The target is a bacterial HicA family toxin from a type II toxin-antitoxin system.

Target sequence: MPWCESSPVARGKLRVLSGQEVCLILERHGFRRLRQRGSHIVMQGVSPAGKTTTVPVPNHKELRTGTLLSIIRQSGVPRSEFEERPRRVEYRGEVPLRR

Starting antibody Fv, numbered sequentially along each chain: VH: QVQLVQSGAEVQKPGASVKVSCKASGYTFTYNFINWVRQATGQGLEWMGWMRIDYGPTGYAQKFQGRVTLTRNTSISTAYMELTSLRSEDTAVYYCATYDLKNKESGYVFAYWGQGTLVTVSS VL: DIQLTQSPSSLSASVGDSVTITCRASQGIDDALAWYQQRPGKVPEVLIYAADKLQSGVPSRFSGSGSGTDFTLTISSLQPEDVATYYCQKYGPTSSTFGQGTRLEIK

Predicted starting complex, target first:
């Protein structure tokens, strides 16, 4: 069966992220801040294979989903890094916590 | 806190090879890069190449392409620079350097330097 | 390949003077430029990054300016400990270049 975007294992809901938070994620994946140009933080990185990539990140409090998807595509960082973690069930009283 | 400690001075003959080590401490080695820079006596700084430590990709200044090889052993937080086919003009102090993981705005600036390793190439 | 040319190659000035060192890139590098100080017998230390941002712990008498191709390091109110060679650097993830250096002496 060919891979498709509707696979429930491979896709979660994207987080609501600021430009600064996106930069932190990119920094864990070989990107560093090169400079800020106007309202954008210019991130530049070296992939695991050694390829240089430059990604402008808007320095906004909240990035639109389309902007975030563009950054994911340009950076090559796995989408899972930008997804909400699965919600955990919390117990109260004598019901055990699941973690 | 961040410290890069290099191996001791080397004396080599022309045509030989040298391998300089750089042991890192005070930061997560695999989160960073190591760069190598050399300086002949009384001369300027000359960048040689970079390595991204986690996956190991490297790049070299054109002048050194084919003669320099960068490697690392992540289990002991150590990077290595090997220079082959040595000539007298390779006599220099060789430095390793790394980025500041805490100051993200400093980008790719060489914030921390090893103490240097003198390599002397003489007949 | 990007080349950096510093001016002057050397200079001599008195304690309390203000001096300026320039760095010219052969092509535009935006603000991806750092300045380093190397005191005699010591390893290089960063002073300025991103053309004009002062590294933590560096005295405020050091300042940087410029973007694109023309960059300046200014040292105001020179002190005896400022005797050093100063280097500009274009930095990036896959390449780096140093200027040839500027030797500063105190007379």
């Amino acid at each position: 069966m060919p891979w498709c975007e509707s696979s429930p294992v491979a896709r979660g809901k994207l987080r609501v992220l600021s430009g600064q938070e996106v930069c932190l994620i990119l920094e864990r994946h070989g990107f560093r801040r090169l400079r800020q140009r106007g309202s954008h933080i210019v991130m530049q990185g070296v992939s695991p294979a050694g390829k240089t990539t430059t990604v402008p990140v808007p320095n906004h409090k909240e990035l639109r989903t389309g902007t975030l998807l563009s950054i994911i595509r340009q950076s090559g960082v796995p989408r899972s890094e930008f997804e909400e973690r699965p919600r955990r069930v919390e117990y109260r009283g004598e019901v055990p916590l699941r973690r | 806190q961040v410290q890069l400690v290099q191996s001791g001075a080397e004396v080599q003959k022309p045509g030989a090879s040298v391998k300089v080590s750089c042991k890192a401490s005070g930061y997560t080695f695999t989160y960073n890069f190591i760069n190598w820079v050399r300086q002949a006596t009384g001369q300027g700084l000359e960048w040689m190449g970079w390595m991204r430590i986690d996956y190991g990709p490297t790049g070299y200044a054109q002048k050194f392409q084919g003669r320099v090889t960068l490697t690392r052993n992540t289990s002991i937080s150590t990077a290595y620079m090997e220079l082959t086919s040595l000539r007298s003009e390779d006599t220099a102090v060789y430095y390793c350097a790394t980025y500041d993981l805490k100051n993200k705005e400093s980008g790719y600036v060489f914030a921390y330097w090893g103490q240097g390793t003198l390599v002397t190439v003489s007949s | 390949d990007i080349q950096l040319t510093q001016s002057p190659s050397s200079l001599s000035a008195s304690v309390g003077d203000s001096v300026t060192i320039t760095c010219r890139a052969s092509q535009g590098i935006d603000d991806a430029l750092a300045w380093y100080q190397q005191r005699p017998g010591k390893v290089p230390e960063v002073l300025i990054y991103a053309a004009d941002k002062l590294q933590s712990g560096v005295p405020s008498r050091f300042s940087g300016s410029g973007s694109g191709t023309d960059f300046t390091l200014t040292i105001s109110s020179l002190q005896p400990e400022d005797v050093a060679t100063y280097y500009c650097q274009k930095y990036g993830p896959t390449s780096s270049t140093f200027g040839q250096g500027t030797r500063l002496e105190i007379k």

All structures and changes in binding described here are computed predictions, not measurements.

What happens on changing heavy-chain proline 57 to threonine? The proline, in CDR-H2, rests against Gly50 in the target. The calculation strongly favors this design, which becomes the running best. Thr57 lies against the target's Pro48 and hydrogen bonds to its backbone. Proline has no donor to offer, so the new bond is a likely source of the gain, though several contacts also shift elsewhere.

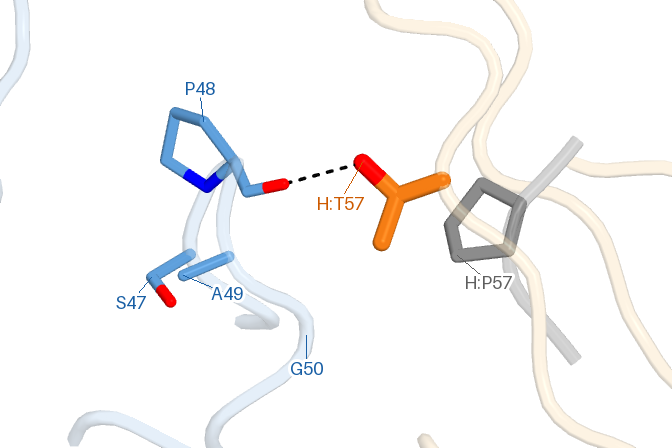
Heavy-chain proline 57 to threonine, with the old side chain gray, the new one orange and target residues Ser47 to Gly50 blue. The close-ups each come from a single predicted structure, whose polar contacts are dashed; the text goes by what most predictions agree on, which may be fewer bonds.

How does the design fare with heavy-chain tyrosine 31 to glutamine and tryptophan 50 to glutamine? Tyr31, in CDR-H1, leans on the target's Arg28, and Trp50, in CDR-H2, covers its Val46. Predicted binding is much worse, and the complex cannot be modelled reliably. Flexible amides are probably poor substitutes for broad aromatic faces, but the two effects cannot be separated.

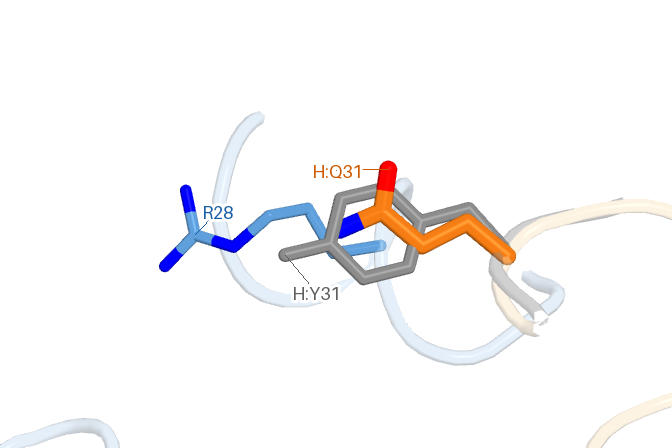
Heavy-chain tyrosine 31 to glutamine, laid onto the earlier pose beside target Arg28.

What about heavy-chain tyrosine 31 to alanine with arginine 52 to lysine? Tyr31 contacts the target's Arg28, while Arg52, in CDR-H2, hydrogen bonds to the target backbone at His29 and Val46. This pair is far inferior by the score and yields no dependable pose. Alanine removes the ring, and lysine keeps the charge but lacks arginine's spread of donors. Either loss could be responsible.

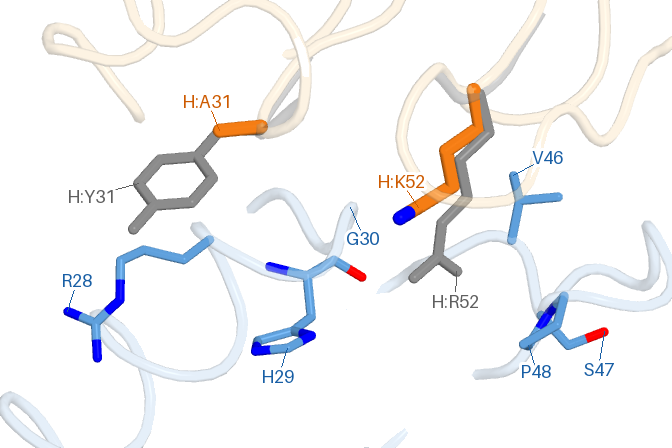
Heavy-chain arginine 52 to lysine and tyrosine 31 to alanine, laid onto the earlier pose near target Arg28, His29 and Val46.

What follows from heavy-chain lysine 104 to leucine? This CDR-H3 lysine forms a salt bridge with the target's Glu27 and lies against both Glu27 and Arg33. The edit is predicted to diminish binding. Leucine still touches Glu27 but cannot pair with its charge, which probably explains part of the drop. Heavy-chain Asn103 and Ser106 also lose hydrogen bonds to the target's Arg32.

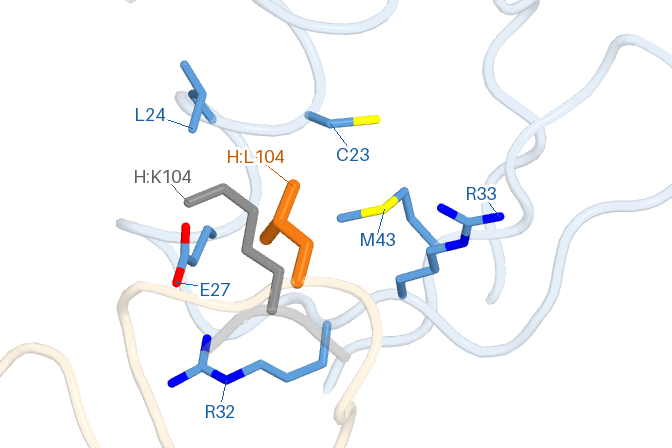
Heavy-chain lysine 104 to leucine, near target Glu27, Arg32 and Arg33.

What is the effect of heavy-chain leucine 101 to isoleucine? The leucine, also in CDR-H3, only grazes the target's Arg32. The calculation heavily disfavors the edit. Isoleucine brushes the target's Glu27 and Arg32, and the bonds from heavy-chain Asn103 and Ser106 again disappear. Branching nearer the backbone may disturb the loop, but the contacts do not explain so large a drop.

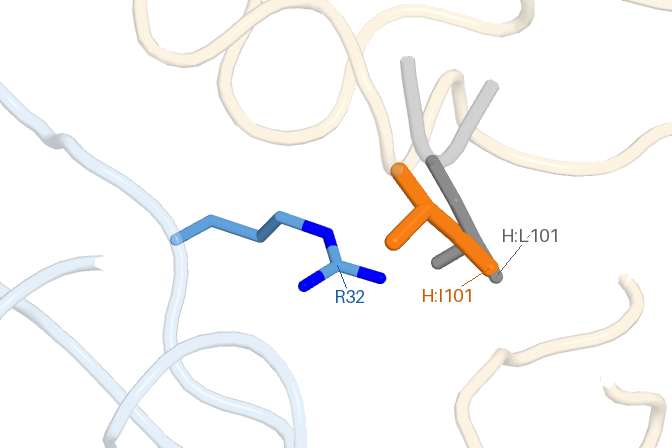
Heavy-chain leucine 101 to isoleucine, beside target Arg32.

How does heavy-chain lysine 104 to glutamate compare? The running best still has the lysine paired with the target's Glu27. This design is predicted to bind worse. Glu104 keeps contact with the target's Arg33 but brings a negative charge close to Glu27. With both neutral and acidic replacements falling short, the positive charge appears to matter.

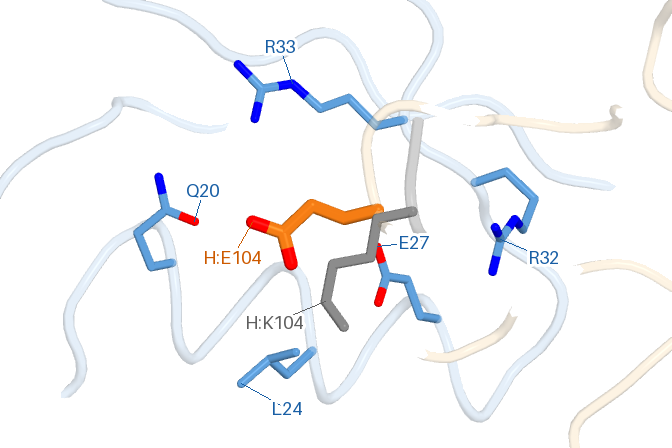
Heavy-chain lysine 104 to glutamate, near target Glu27 and Arg33.

What comes of heavy-chain tyrosine 55 to valine? The CDR-H2 tyrosine sits against the target's Pro48. The design is superior by the score and takes over as the running best. Valine preserves that contact, and heavy-chain Arg52 now touches the target's Gly30, although heavy-chain Ser106 loses its bond to Arg32. A compact nonpolar group may cover the proline while letting the loop settle closer.

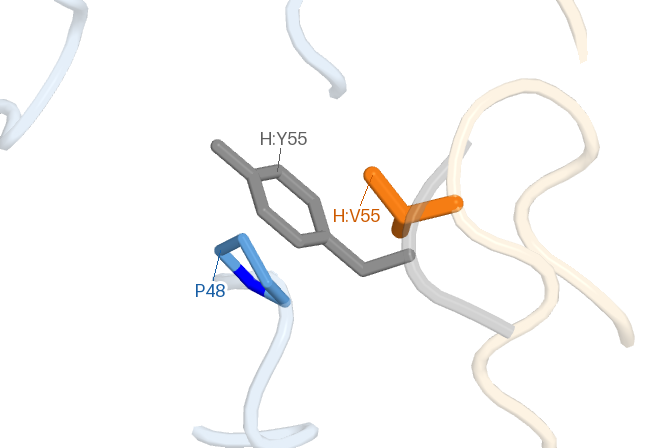
Heavy-chain tyrosine 55 to valine, beside target Pro48.

What if heavy-chain tyrosine 108 to tryptophan is combined with light-chain threonine 94 to isoleucine? Tyr108, in CDR-H3, rests on the target's Arg32 and hydrogen bonds to its Gln44 backbone. Thr94, in CDR-L3, touches the target's Val46. The pair is predicted to boost binding greatly, and both edits join the running best. Trp108 spreads across Arg32, Gln44 and Gly45 and hydrogen bonds to Gln44, while Ile94 reaches Thr52 as well as Val46. Wider coverage of the target's strands is a plausible reason, though neither edit can be credited alone.

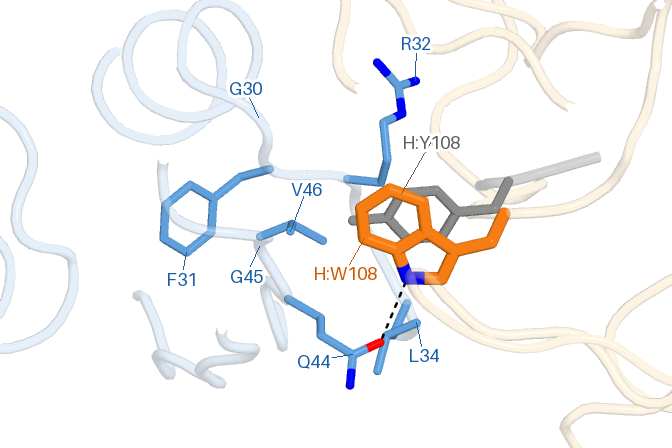
Heavy-chain tyrosine 108 to tryptophan, near target Arg32, Gln44 and Gly45.

Where does heavy-chain phenylalanine 33 to valine lead? This CDR-H1 ring lies over the target's Gly30 and Val46. The design is strongly disfavored by the calculation, and its placement on the target is uncertain. Valine is nonpolar too, but probably too short to span both residues.

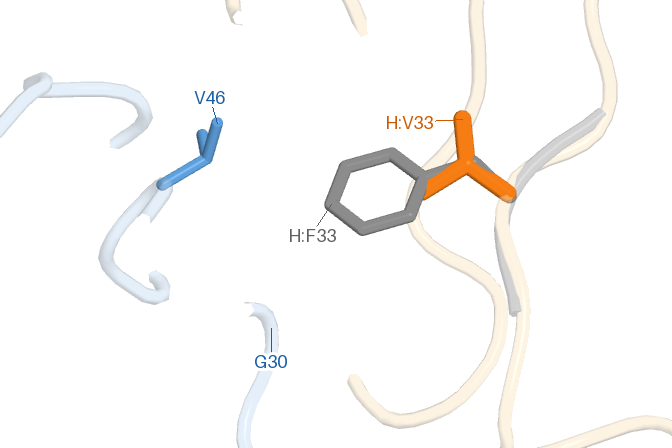
Heavy-chain phenylalanine 33 to valine, laid onto the earlier pose near target Gly30 and Val46.

And heavy-chain phenylalanine 33 to threonine, replacing the same ring over the target's Gly30 and Val46? It is predicted to bind much worse. Threonine makes no consistent contact, heavy-chain Arg52 loses touch with Gly30, and heavy-chain Trp108 loses its Gln44 bond and Gly45 contact. The ring seems to fill space and support its neighbours in a way neither small residue can.

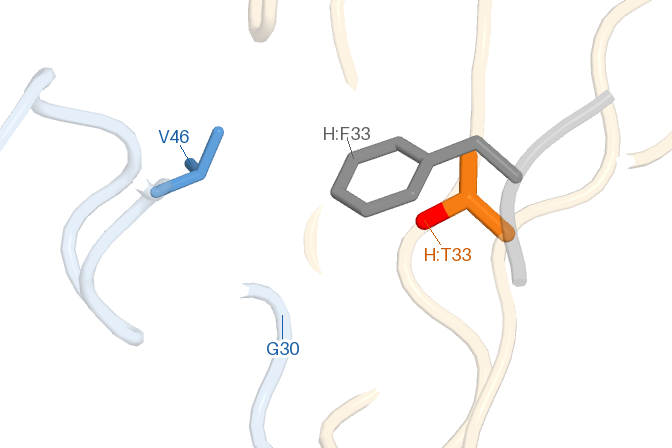
Heavy-chain phenylalanine 33 to threonine, near target Gly30 and Val46.

What does heavy-chain tyrosine 31 to lysine do on its own? The tyrosine lies along the target's Arg28. Computed binding falls sharply. Lysine finds no lasting partner, and both the heavy-chain Trp108 bond to Gln44 and the light-chain Ile94 contact with Val46 vanish. An aromatic face likely suits the arginine better than another positive charge, consistent with the earlier paired edits that removed this ring.

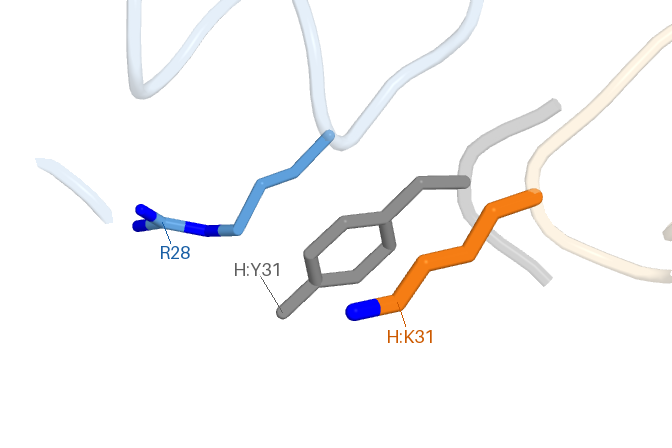
Heavy-chain tyrosine 31 to lysine, beside target Arg28.

How does the calculation treat heavy-chain threonine 57 to leucine? The threonine touches the target's Pro48 and hydrogen bonds to its backbone. The design is inferior by the score. Leucine contacts Pro48 and Gly50 but gives up the bond. As with the original proline, nonpolar contact alone seems to be worth less here than a well-placed polar group.

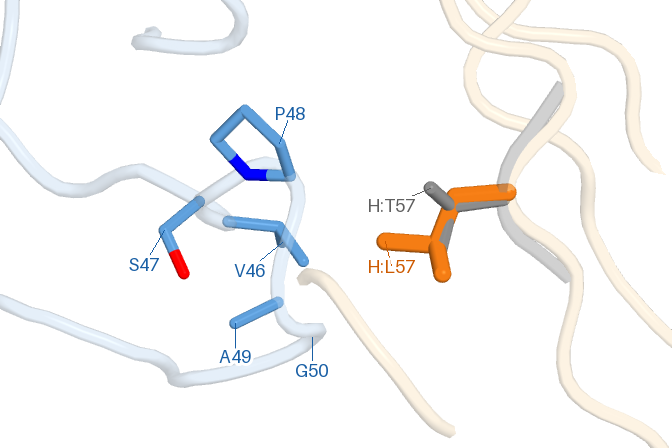
Heavy-chain threonine 57 to leucine, near target Pro48 and Gly50.

What results from heavy-chain valine 55 to threonine plus light-chain isoleucine 94 to leucine? Val55 meets the target's Pro48, and Ile94 meets its Val46 and Thr52. The calculation disfavors this design. Both replacements keep those partners, but heavy-chain Lys104 loses its salt bridge to the target's Glu27 and sits near the like-charged Arg33. That shift may account for the drop, though it cannot be traced to one edit.

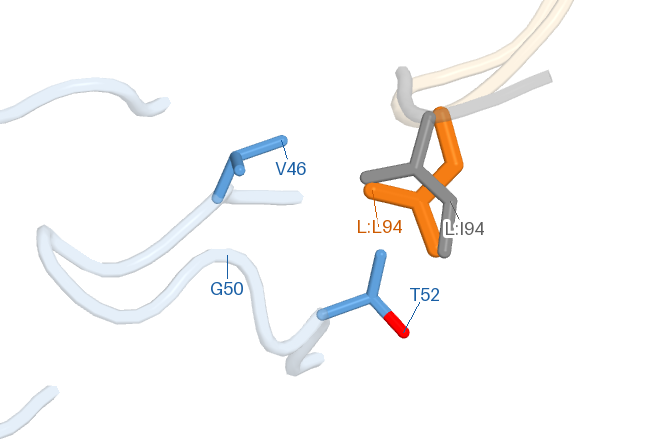
Light-chain isoleucine 94 to leucine, near target Val46 and Thr52.

How about heavy-chain phenylalanine 33 to proline with asparagine 103 to phenylalanine? Phe33 covers the target's Gly30 and Val46, while Asn103, in CDR-H3, only skims its Arg32. The pair is predicted to diminish binding severely, and no trustworthy pose emerges. Given the other edits at position 33, losing that ring could be enough, so little can be said about Phe103.

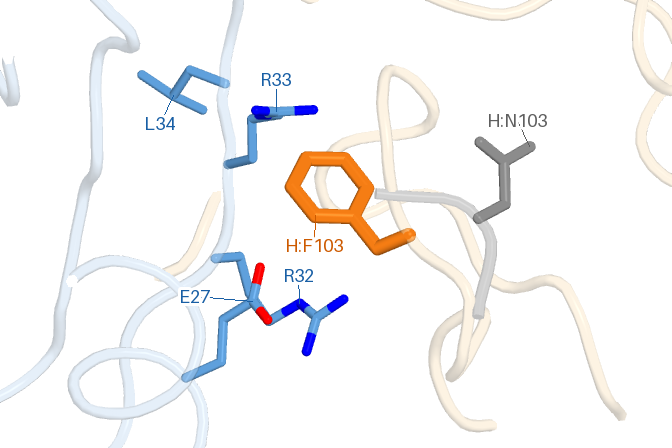
Heavy-chain asparagine 103 to phenylalanine, laid onto the earlier pose near target Glu27, Arg32 and Arg33.

What happens with heavy-chain tryptophan 108 to aspartate and light-chain proline 93 to leucine? Trp108 covers the target's Arg32, Gln44 and Gly45 and hydrogen bonds to Gln44, while Pro93, in CDR-L3, nestles against Gln44, Val46 and Thr52. The design is far inferior by the score, with no reliable model of the complex. Aspartate might attract Arg32 but offers little surface, and leucine may loosen or crowd the light-chain loop. Their separate effects are unknown.

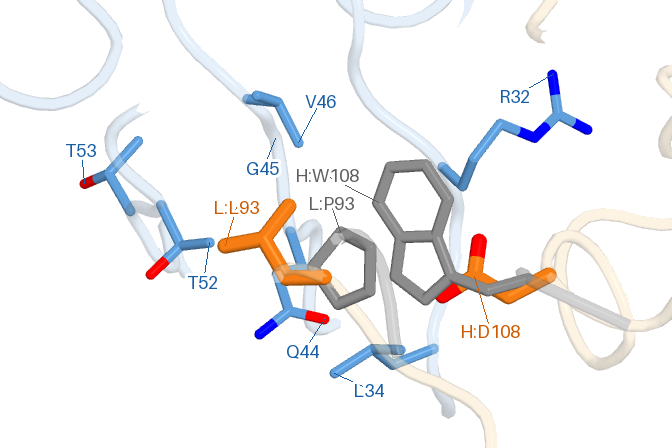
Heavy-chain tryptophan 108 to aspartate and light-chain proline 93 to leucine, laid onto the earlier pose near target Arg32, Gln44, Val46 and Thr52.

The best design overall carries heavy-chain Val55, Thr57 and Trp108 with light-chain Ile94. It is predicted to bind far better than the starting antibody, and its interface is modelled with confidence.

Final sequence: VH: QVQLVQSGAEVQKPGASVKVSCKASGYTFTYNFINWVRQATGQGLEWMGWMRIDVGTTGYAQKFQGRVTLTRNTSISTAYMELTSLRSEDTAVYYCATYDLKNKESGWVFAYWGQGTLVTVSS VL: DIQLTQSPSSLSASVGDSVTITCRASQGIDDALAWYQQRPGKVPEVLIYAADKLQSGVPSRFSGSGSGTDFTLTISSLQPEDVATYYCQKYGPISSTFGQGTRLEIK

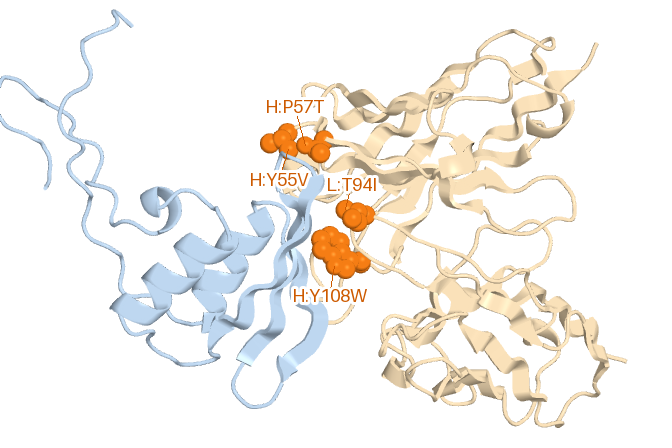
The whole final complex, with the target pale blue, the antibody pale orange and side chains that differ from the start as orange spheres.

Against this target, the predictions favor aromatic rings at heavy-chain 31, facing Arg28, and at 33, spanning Gly30 and Val46. At the target's Pro48 loop they favor a compact nonpolar residue at heavy-chain 55 and a small hydrogen-bonding one at 57. They also favor a positive charge at heavy-chain 104, opposite Glu27, and leucine over isoleucine at 101.

Heavy-chain Trp108 and light-chain Ile94 are favored as a pair, covering the target's Arg32, Gln44 to Val46 and Thr52. Heavy-chain Trp50 on Val46, heavy-chain Arg52 bonding to the target backbone and light-chain Pro93 look worth keeping, although each was changed only alongside another residue. Light-chain Asp30 and Asp31 form modelled salt bridges with the target's Arg35 but remain untested.

The predictions argue against shrinking the ring at heavy-chain 33, placing lysine opposite Arg28, removing or reversing the charge facing Glu27, and trading the backbone hydrogen bond at Pro48 for nonpolar bulk.